Q: A phenylalanine is the only aromatic residue at this site, on a bacterial four-helix bundle protein. The binder is a 67-residue minibinder.

Target: MQKFDLEDRTTEFAKRVIRLCKAVPKNSMNNRLIGQVVGSAGSVGANYREANDSLGKKDFVHRLKISRKESKEAIHWLELIAEANPELKTRMNDLFNEAKELRNILSAIIKKVEK

Starting binder: SMSFEEKFEKIVEGSKEAARENGISPDEARRTARRKLIEFALIPNVQVIIDLVKEEFERIGARRRAQ

Co-folded model of the target and the binder:
Amino acid sequence: MQKFDLEDRTTEFAKRVIRLCKAVPKNSMNNRLIGQVVGSAGSVGANYREANDSLGKKDFVHRLKISRKESKEAIHWLELIAEANPELKTRMNDLFNEAKELRNILSAIIKKVEK
Amino acid sequence: SMSFEEKFEKIVEGSKEAARENGISPDEARRTARRKLIEFALIPNVQVIIDLVKEEFERIGARRRAQ
Repeated sequence: MQKFDLEDRTTEFAKRVIRLCKAVPKNSMNNRLIGQVVGSAGSVGANYREANDSLGKKDFVHRLKISRKESKEAIHWLELIAEANPELKTRMNDLFNEAKELRNILSAIIKKVEK
Repeated sequence: SMSFEEKFEKIVEGSKEAARENGISPDEARRTARRKLIEFALIPNVQVIIDLVKEEFERIGARRRAQ
């Protein structure tokens, strides 16, 4: 019930990404990766919230596709962080899975609305 | 935080012109609106559901005209 508030869930995802990023060693390579993933992770929820405030179906689908794009980008940056910081891989597994689940949820909503 | 019944009545009202334009009775329109609200219950934006209901009425109308 409460656990399927997608606005809260996407916010919690971004908070978990921020917590991961606090554990990433600070160097020029990692600092760039951190900036990218924090941006993408934050944008998933921001665009989802925009979709929920949309003017109708067309605007809703547009905003939802942007949110999904940002989730795909977050997955990409997480993969690069894991490559650069192999000691964090195991810790990142649940976060990877959550990003992929968010992507899949957003895709399912888009498909259902466009059908 | 609109209740299910509040959303339902808003959807029925917001889509009733499209129902009439497509030859859909008030009873059929209400059944369709309820079905769509249940199907898309995870979408909090009522206007999105209204648009989906209108599109369904247009599809029904087009299908019936083609027969």

What surrounds that ring?

A: The target's Phe60 shares the site with hydrophobic Ile109 and Val113, charged Lys57 and Lys112, polar Gln2 and Asn52, and a loop from Ser54 to Gly56. Every structure and outcome here is a computed prediction, not a measurement.

Q: The first round mutates the binder's Glu39 to Ile and Glu55 to Thr. What happens?

A: Predicted affinity decreases sharply. In the starting design, Glu39 lies against the target's Lys112 and shares a backbone hydrogen bond with it, while Glu55 forms a salt bridge with the target's Lys57. The variant has no reliable placement. Removing acids beside lysines plausibly costs attraction, though neither mutation is tested alone.

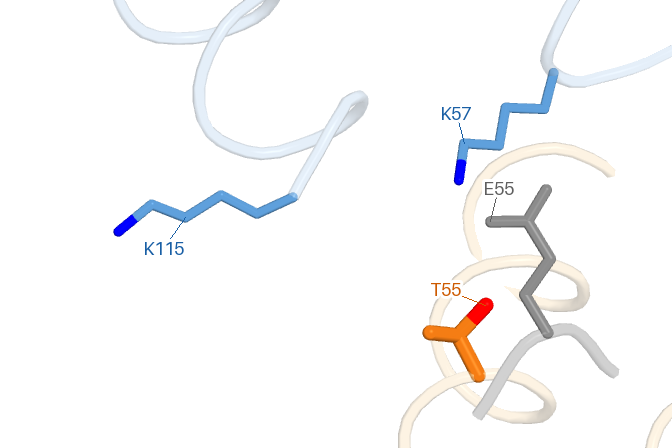
Glu55 to Thr near the target's Lys57 and Lys115, with the old side chain gray, the new one orange and target residues blue. Dashes in these pictures mark polar contacts in a single prediction; the text follows the consensus of the predictions, so the two can differ.

Q: What about Phe40 to Glu?

A: It underperforms in silico. Phe40, in the binder's second helix, rests on the target's Lys112 and Val113, and with glutamate the docking becomes uncertain. Despite the nearby positive charge, an acid is probably a poor cover for valine and the lysine's hydrocarbon stem.

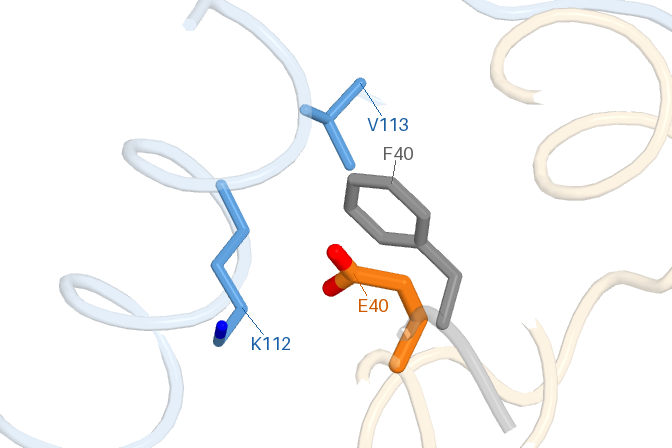
Phe40 to Glu, with the target's Lys112 and Val113.

Q: And Phe40 to Val, Leu42 to Tyr and Gln47 to Arg?

A: Predicted affinity is about unchanged, so the starting design remains the running best. Val40 only grazes the target's Lys112 and misses Val113, and the binder's Glu39 loses its hydrogen bond. However, Tyr42 reaches the target's Ile109, while Arg47 leans on its Leu55 and hydrogen bonds to its Ser54 backbone. Gains and losses may cancel.

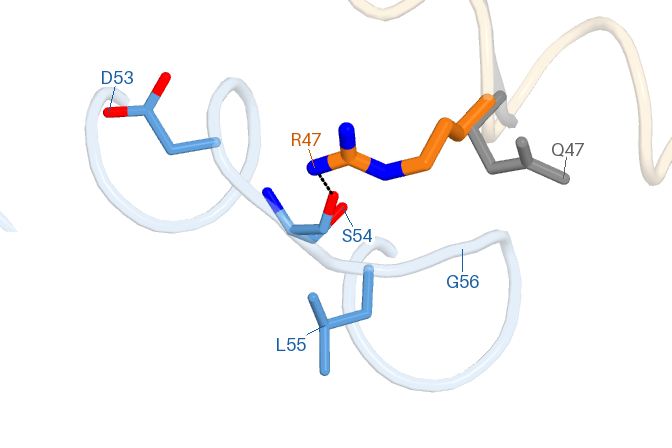
Gln47 to Arg beside the target's Ser54, Leu55 and Gly56.

Q: How do Leu42 to Gln, Asn45 to Arg and Glu55 to Tyr fare?

A: They are expected to hurt badly. Leu42 contributes little contact, but Asn45, in the same binder loop, hydrogen bonds to the target's Asn52 and Ser54. The variant finds no dependable pose. Arginine may be too long there, and tyrosine cannot replace Glu55's salt bridge.

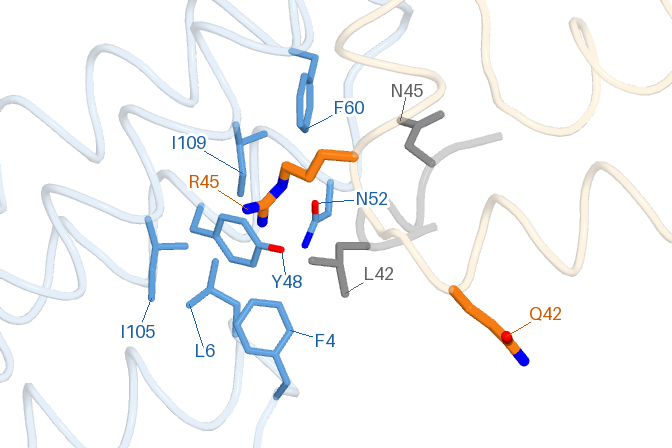
Asn45 to Arg and Leu42 to Gln, laid onto the earlier design's pose near the target's Tyr48, Asn52 and Phe60.

Q: What does Ser15 to Thr do?

A: Predicted affinity increases, making this the running best. The position is in the binder's first helix, and neither residue has a steady contact with the target, so the contacts do not explain the gain.

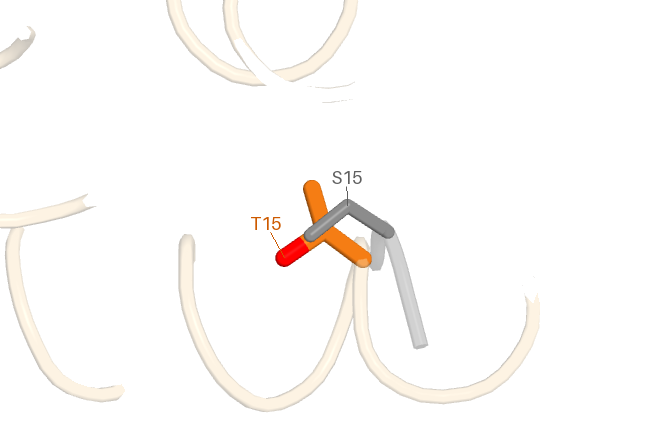
Ser15 to Thr, with no target residue close enough to draw.

Q: Next come Glu39 to Phe, Pro44 to Ala and Asn45 to Pro.

A: The variant underperforms severely in silico. In the running best, Glu39 engages the target's Lys112, Pro44 touches its Asn52, and Asn45 hydrogen bonds to its Asn52 and Ser54. With all three replaced, no binding arrangement is trustworthy, and this round cannot apportion the blame.

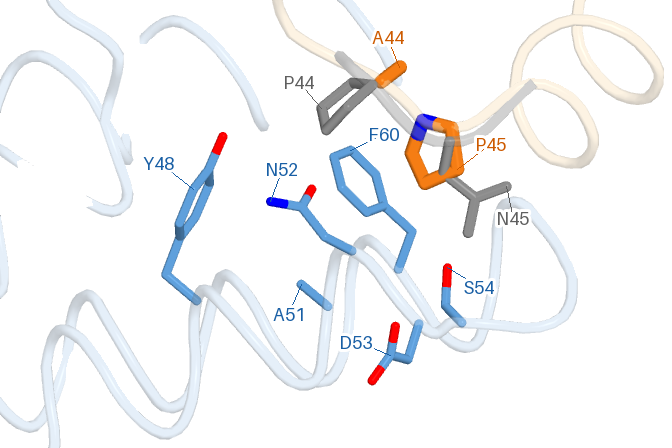
Asn45 to Pro and Pro44 to Ala near the target's Asn52, Ser54 and Phe60.

Q: What follows from Glu39 to Trp, Leu52 to Met and Arg59 to Gln?

A: A large decrease in predicted affinity. Trp39 lies against the target's Lys112, but without the hydrogen bond. Met52 trades the target's Lys57 for Lys112, and position 59 stays peripheral. The binder's Phe40 loses its packing, and its Lys36 comes close to the target's Lys112. That repulsion, with no acid at 39 to offset it, may contribute.

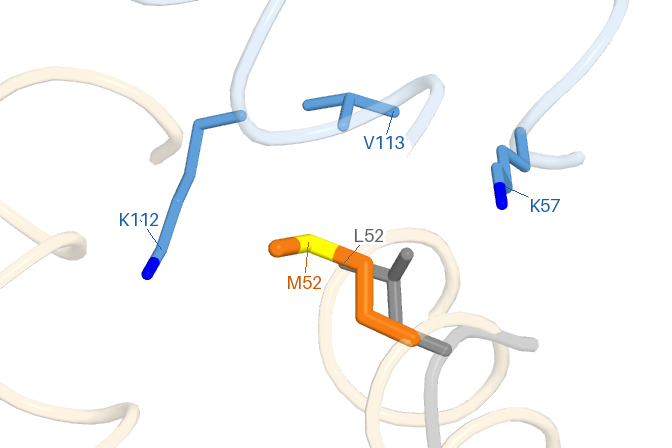
Leu52 to Met among the target's Lys57, Lys112 and Val113.

Q: And Leu42 to Trp, Pro44 to Ala and Asn45 to Pro?

A: This combination outperforms the running best in silico and takes its place. Trp42 meets the target's Gln2. Ala44 now sits on the target's Phe60, as does Pro45, which keeps contact with Asn52 but gives up asparagine's hydrogen bonds. The binder's Ile43 shifts from Phe60 to Lys112, and its Glu39 exchanges the backbone hydrogen bond for a salt bridge with that lysine.

Compact nonpolar residues seem to suit the ring. Since Ala44 and Pro45 also appear in the variant carrying Phe39, losing Glu39 is the likelier problem there, although position 42 differs too.

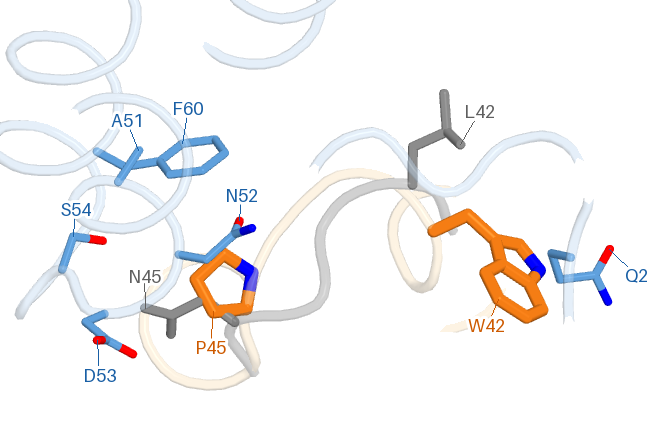
Asn45 to Pro and Leu42 to Trp, with the target's Gln2, Asn52 and Phe60.

Q: How about Ala41 to Lys and Trp42 to Asn?

A: The pair is expected to help, and both carry forward. Position 41 has no steady target contact before or after, and Asn42 merely brushes the target's Lys3, where tryptophan lay on Gln2. The contacts offer no clear reason for the gain, but the large ring is evidently dispensable.

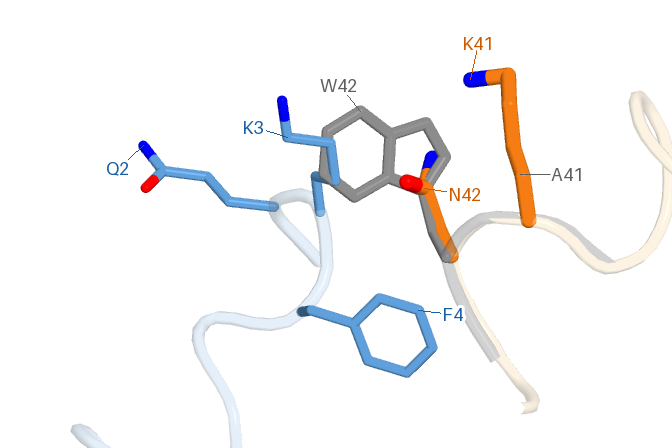
Trp42 to Asn and Ala41 to Lys near the target's Gln2, Lys3 and Phe4.

Q: What of Leu52 to Arg and Glu55 to Lys?

A: Predicted affinity decreases steeply. Both original residues, in the binder's third helix, press against the target's Lys57, and Glu55 pairs with its charge. The variant cannot be placed with confidence, probably because positive side chains now face a lysine.

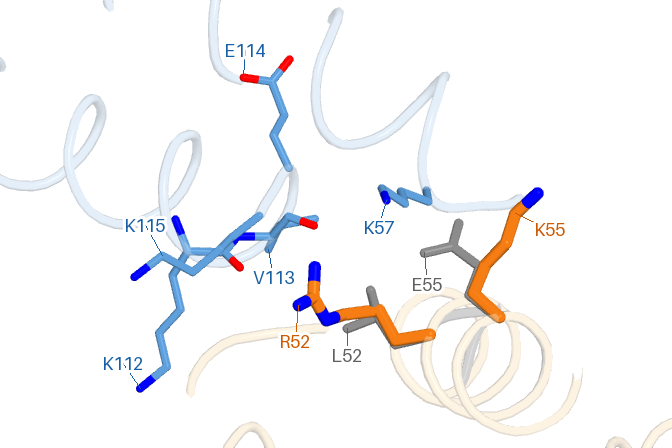
Leu52 to Arg and Glu55 to Lys, laid onto the earlier design's pose near the target's Lys57 and Val113.

Q: Suppose the mutations are Pro45 to Val, Asp51 to Asn and Leu52 to Phe.

A: Together they are expected to hurt a great deal. In the running best, Pro45 covers the target's Asn52 and Phe60, Asp51 hydrogen bonds to its Lys57 backbone, and Leu52 flanks that lysine. No convincing complex emerges. A looser loop, lost negative charge or added bulk could each be responsible.

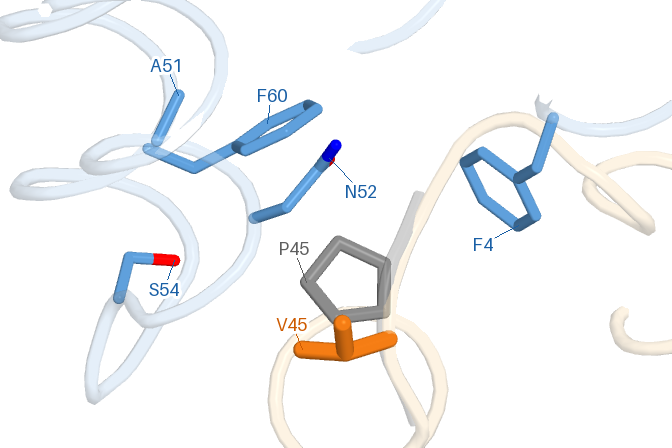
Pro45 to Val, laid onto the earlier design's pose near the target's Asn52 and Phe60.

Q: And Ser3 to Thr, Phe4 to Leu and Gln47 to Pro?

A: Predicted affinity increases, and all three join the running best. Binder positions 3 and 4 make no steady target contact in either form. Gln47 only skims the target's loop, whereas Pro47 settles against its Leu55. Proline often fits a helix's first turn and offers a nonpolar surface, so it may account for the gain, but it is not isolated.

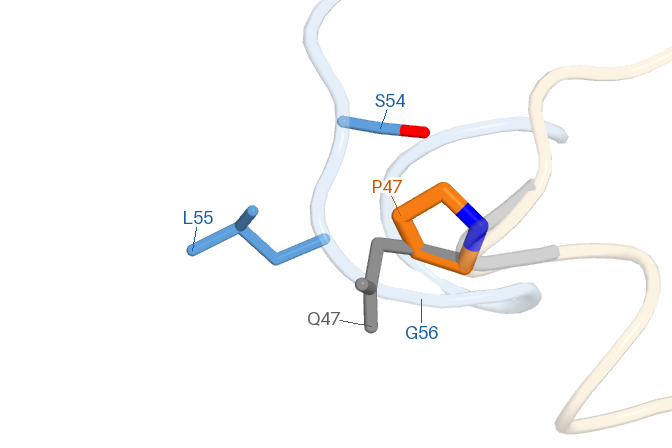
Gln47 to Pro beside the target's Ser54, Leu55 and Gly56.

Q: What does Asn42 to Leu do alone?

A: It performs about equally in silico, and Asn42 stays. In the running best, asparagine rests on the target's Gln2, while leucine makes no lasting contact. That interaction appears to be worth little.

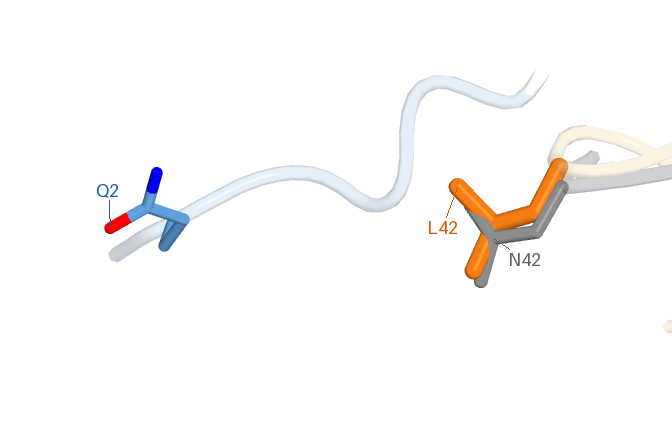
Asn42 to Leu near the target's Gln2.

Q: Then Ala44 to Asp and Pro45 to Leu?

A: Predicted affinity decreases markedly. Both original residues lie on the target's Phe60, and without them the binder's position is unresolved. Aspartate would put charge against a nonpolar ring, and leucine would add bulk while removing proline's backbone constraint. Either could matter.

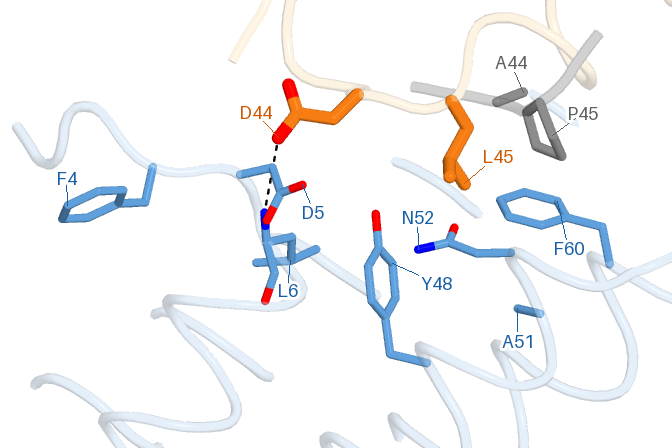
Pro45 to Leu and Ala44 to Asp near the target's Tyr48, Asn52 and Phe60.

Q: How do Asn42 to Glu and Pro45 to Ser compare?

A: They underperform in silico. Glu42 adds hydrogen bonds to the target's Gln2 and Lys3 backbone, but Ser45 leaves its Phe60 and only grazes its Asn52. The binder's Ile43 loses the target's Ile109, and its Glu39 reverts from salt bridge to backbone hydrogen bond. New polar contacts at the edge apparently do not repay the lost packing.

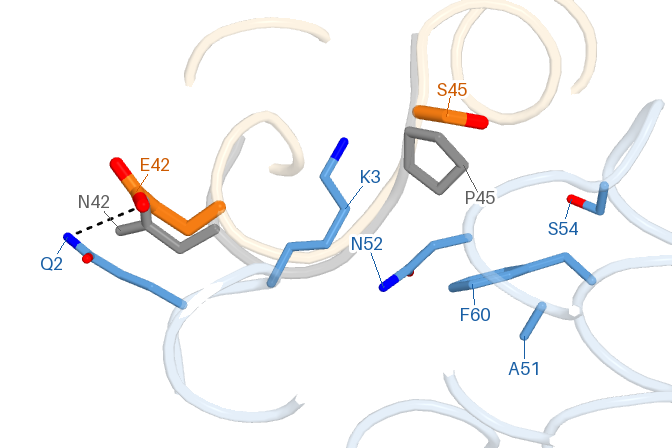
Pro45 to Ser and Asn42 to Glu, with the target's Gln2, Lys3, Asn52 and Phe60.

Q: What about Asn42 to Gln, Ile43 to Tyr and Pro45 to Ser?

A: A large decrease in predicted affinity results. Ile43 normally nestles against the target's Ile109 and Lys112, but this variant has no credible pose. Ser45 accompanies a smaller loss in the previous round, so tyrosine's bulk may add to the damage, though Gln42 also differs.

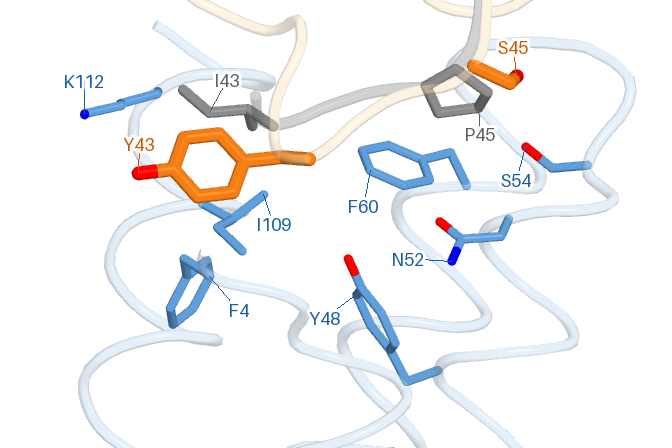
Ile43 to Tyr and Pro45 to Ser near the target's Phe60, Ile109 and Lys112.

Q: And Ile43 to Phe, Pro45 to Leu and Leu52 to Met?

A: These are expected to hurt substantially. The original residues touch the target's Ile109, Phe60 and Lys57 respectively, and the variant's placement is again uncertain. All the replacements are hydrophobic, which suggests that shape matters as well as polarity.

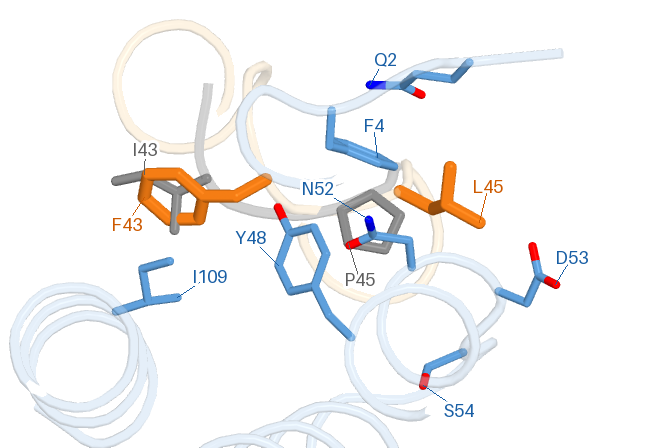
Pro45 to Leu and Ile43 to Phe near the target's Tyr48, Asn52 and Ile109.

Q: Which design is best overall?

A: The one from the round that introduces Pro47. It far outperforms the start in silico, with a confidently modelled interface, and carries Thr3, Leu4, Thr15, Lys41, Asn42, Ala44, Pro45 and Pro47.

Final binder: SMTLEEKFEKIVEGTKEAARENGISPDEARRTARRKLIEFKNIAPVPVIIDLVKEEFERIGARRRAQ

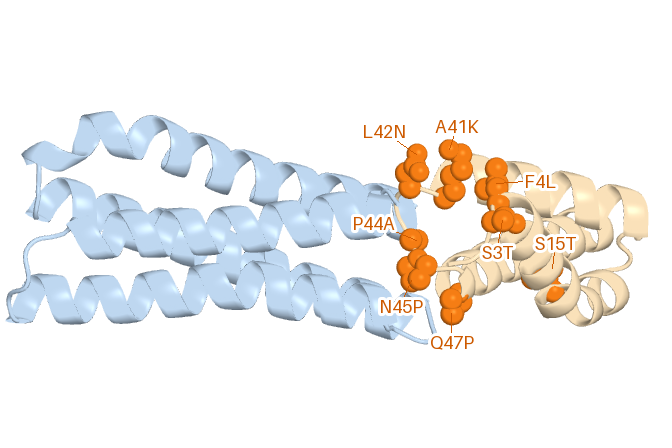
The final complex, with the target pale blue, the binder pale orange and side chains that differ from the start as orange spheres.

Q: What does this target want from a binder?

A: The predictions favor compact nonpolar residues around the target's Phe60, supplied by the binder's Ala44, Pro45 and Val48. They also favor Ile43 against the target's Ile109, Phe40 over its Lys112 and Val113, and Pro47 on its Leu55. Acids suit the lysines: the binder's Glu39 meets Lys112, while its Asp51 and Glu55, alongside Leu52, meet Lys57. Binder position 42 is comparatively tolerant.

The predictions argue against removing those acids, facing Lys57 with positive charge, putting an acid at 40 or 44, placing aromatics at 43, or replacing Pro45. Apart from Phe40 to Glu, these warnings come from combined mutations, so each is an inference.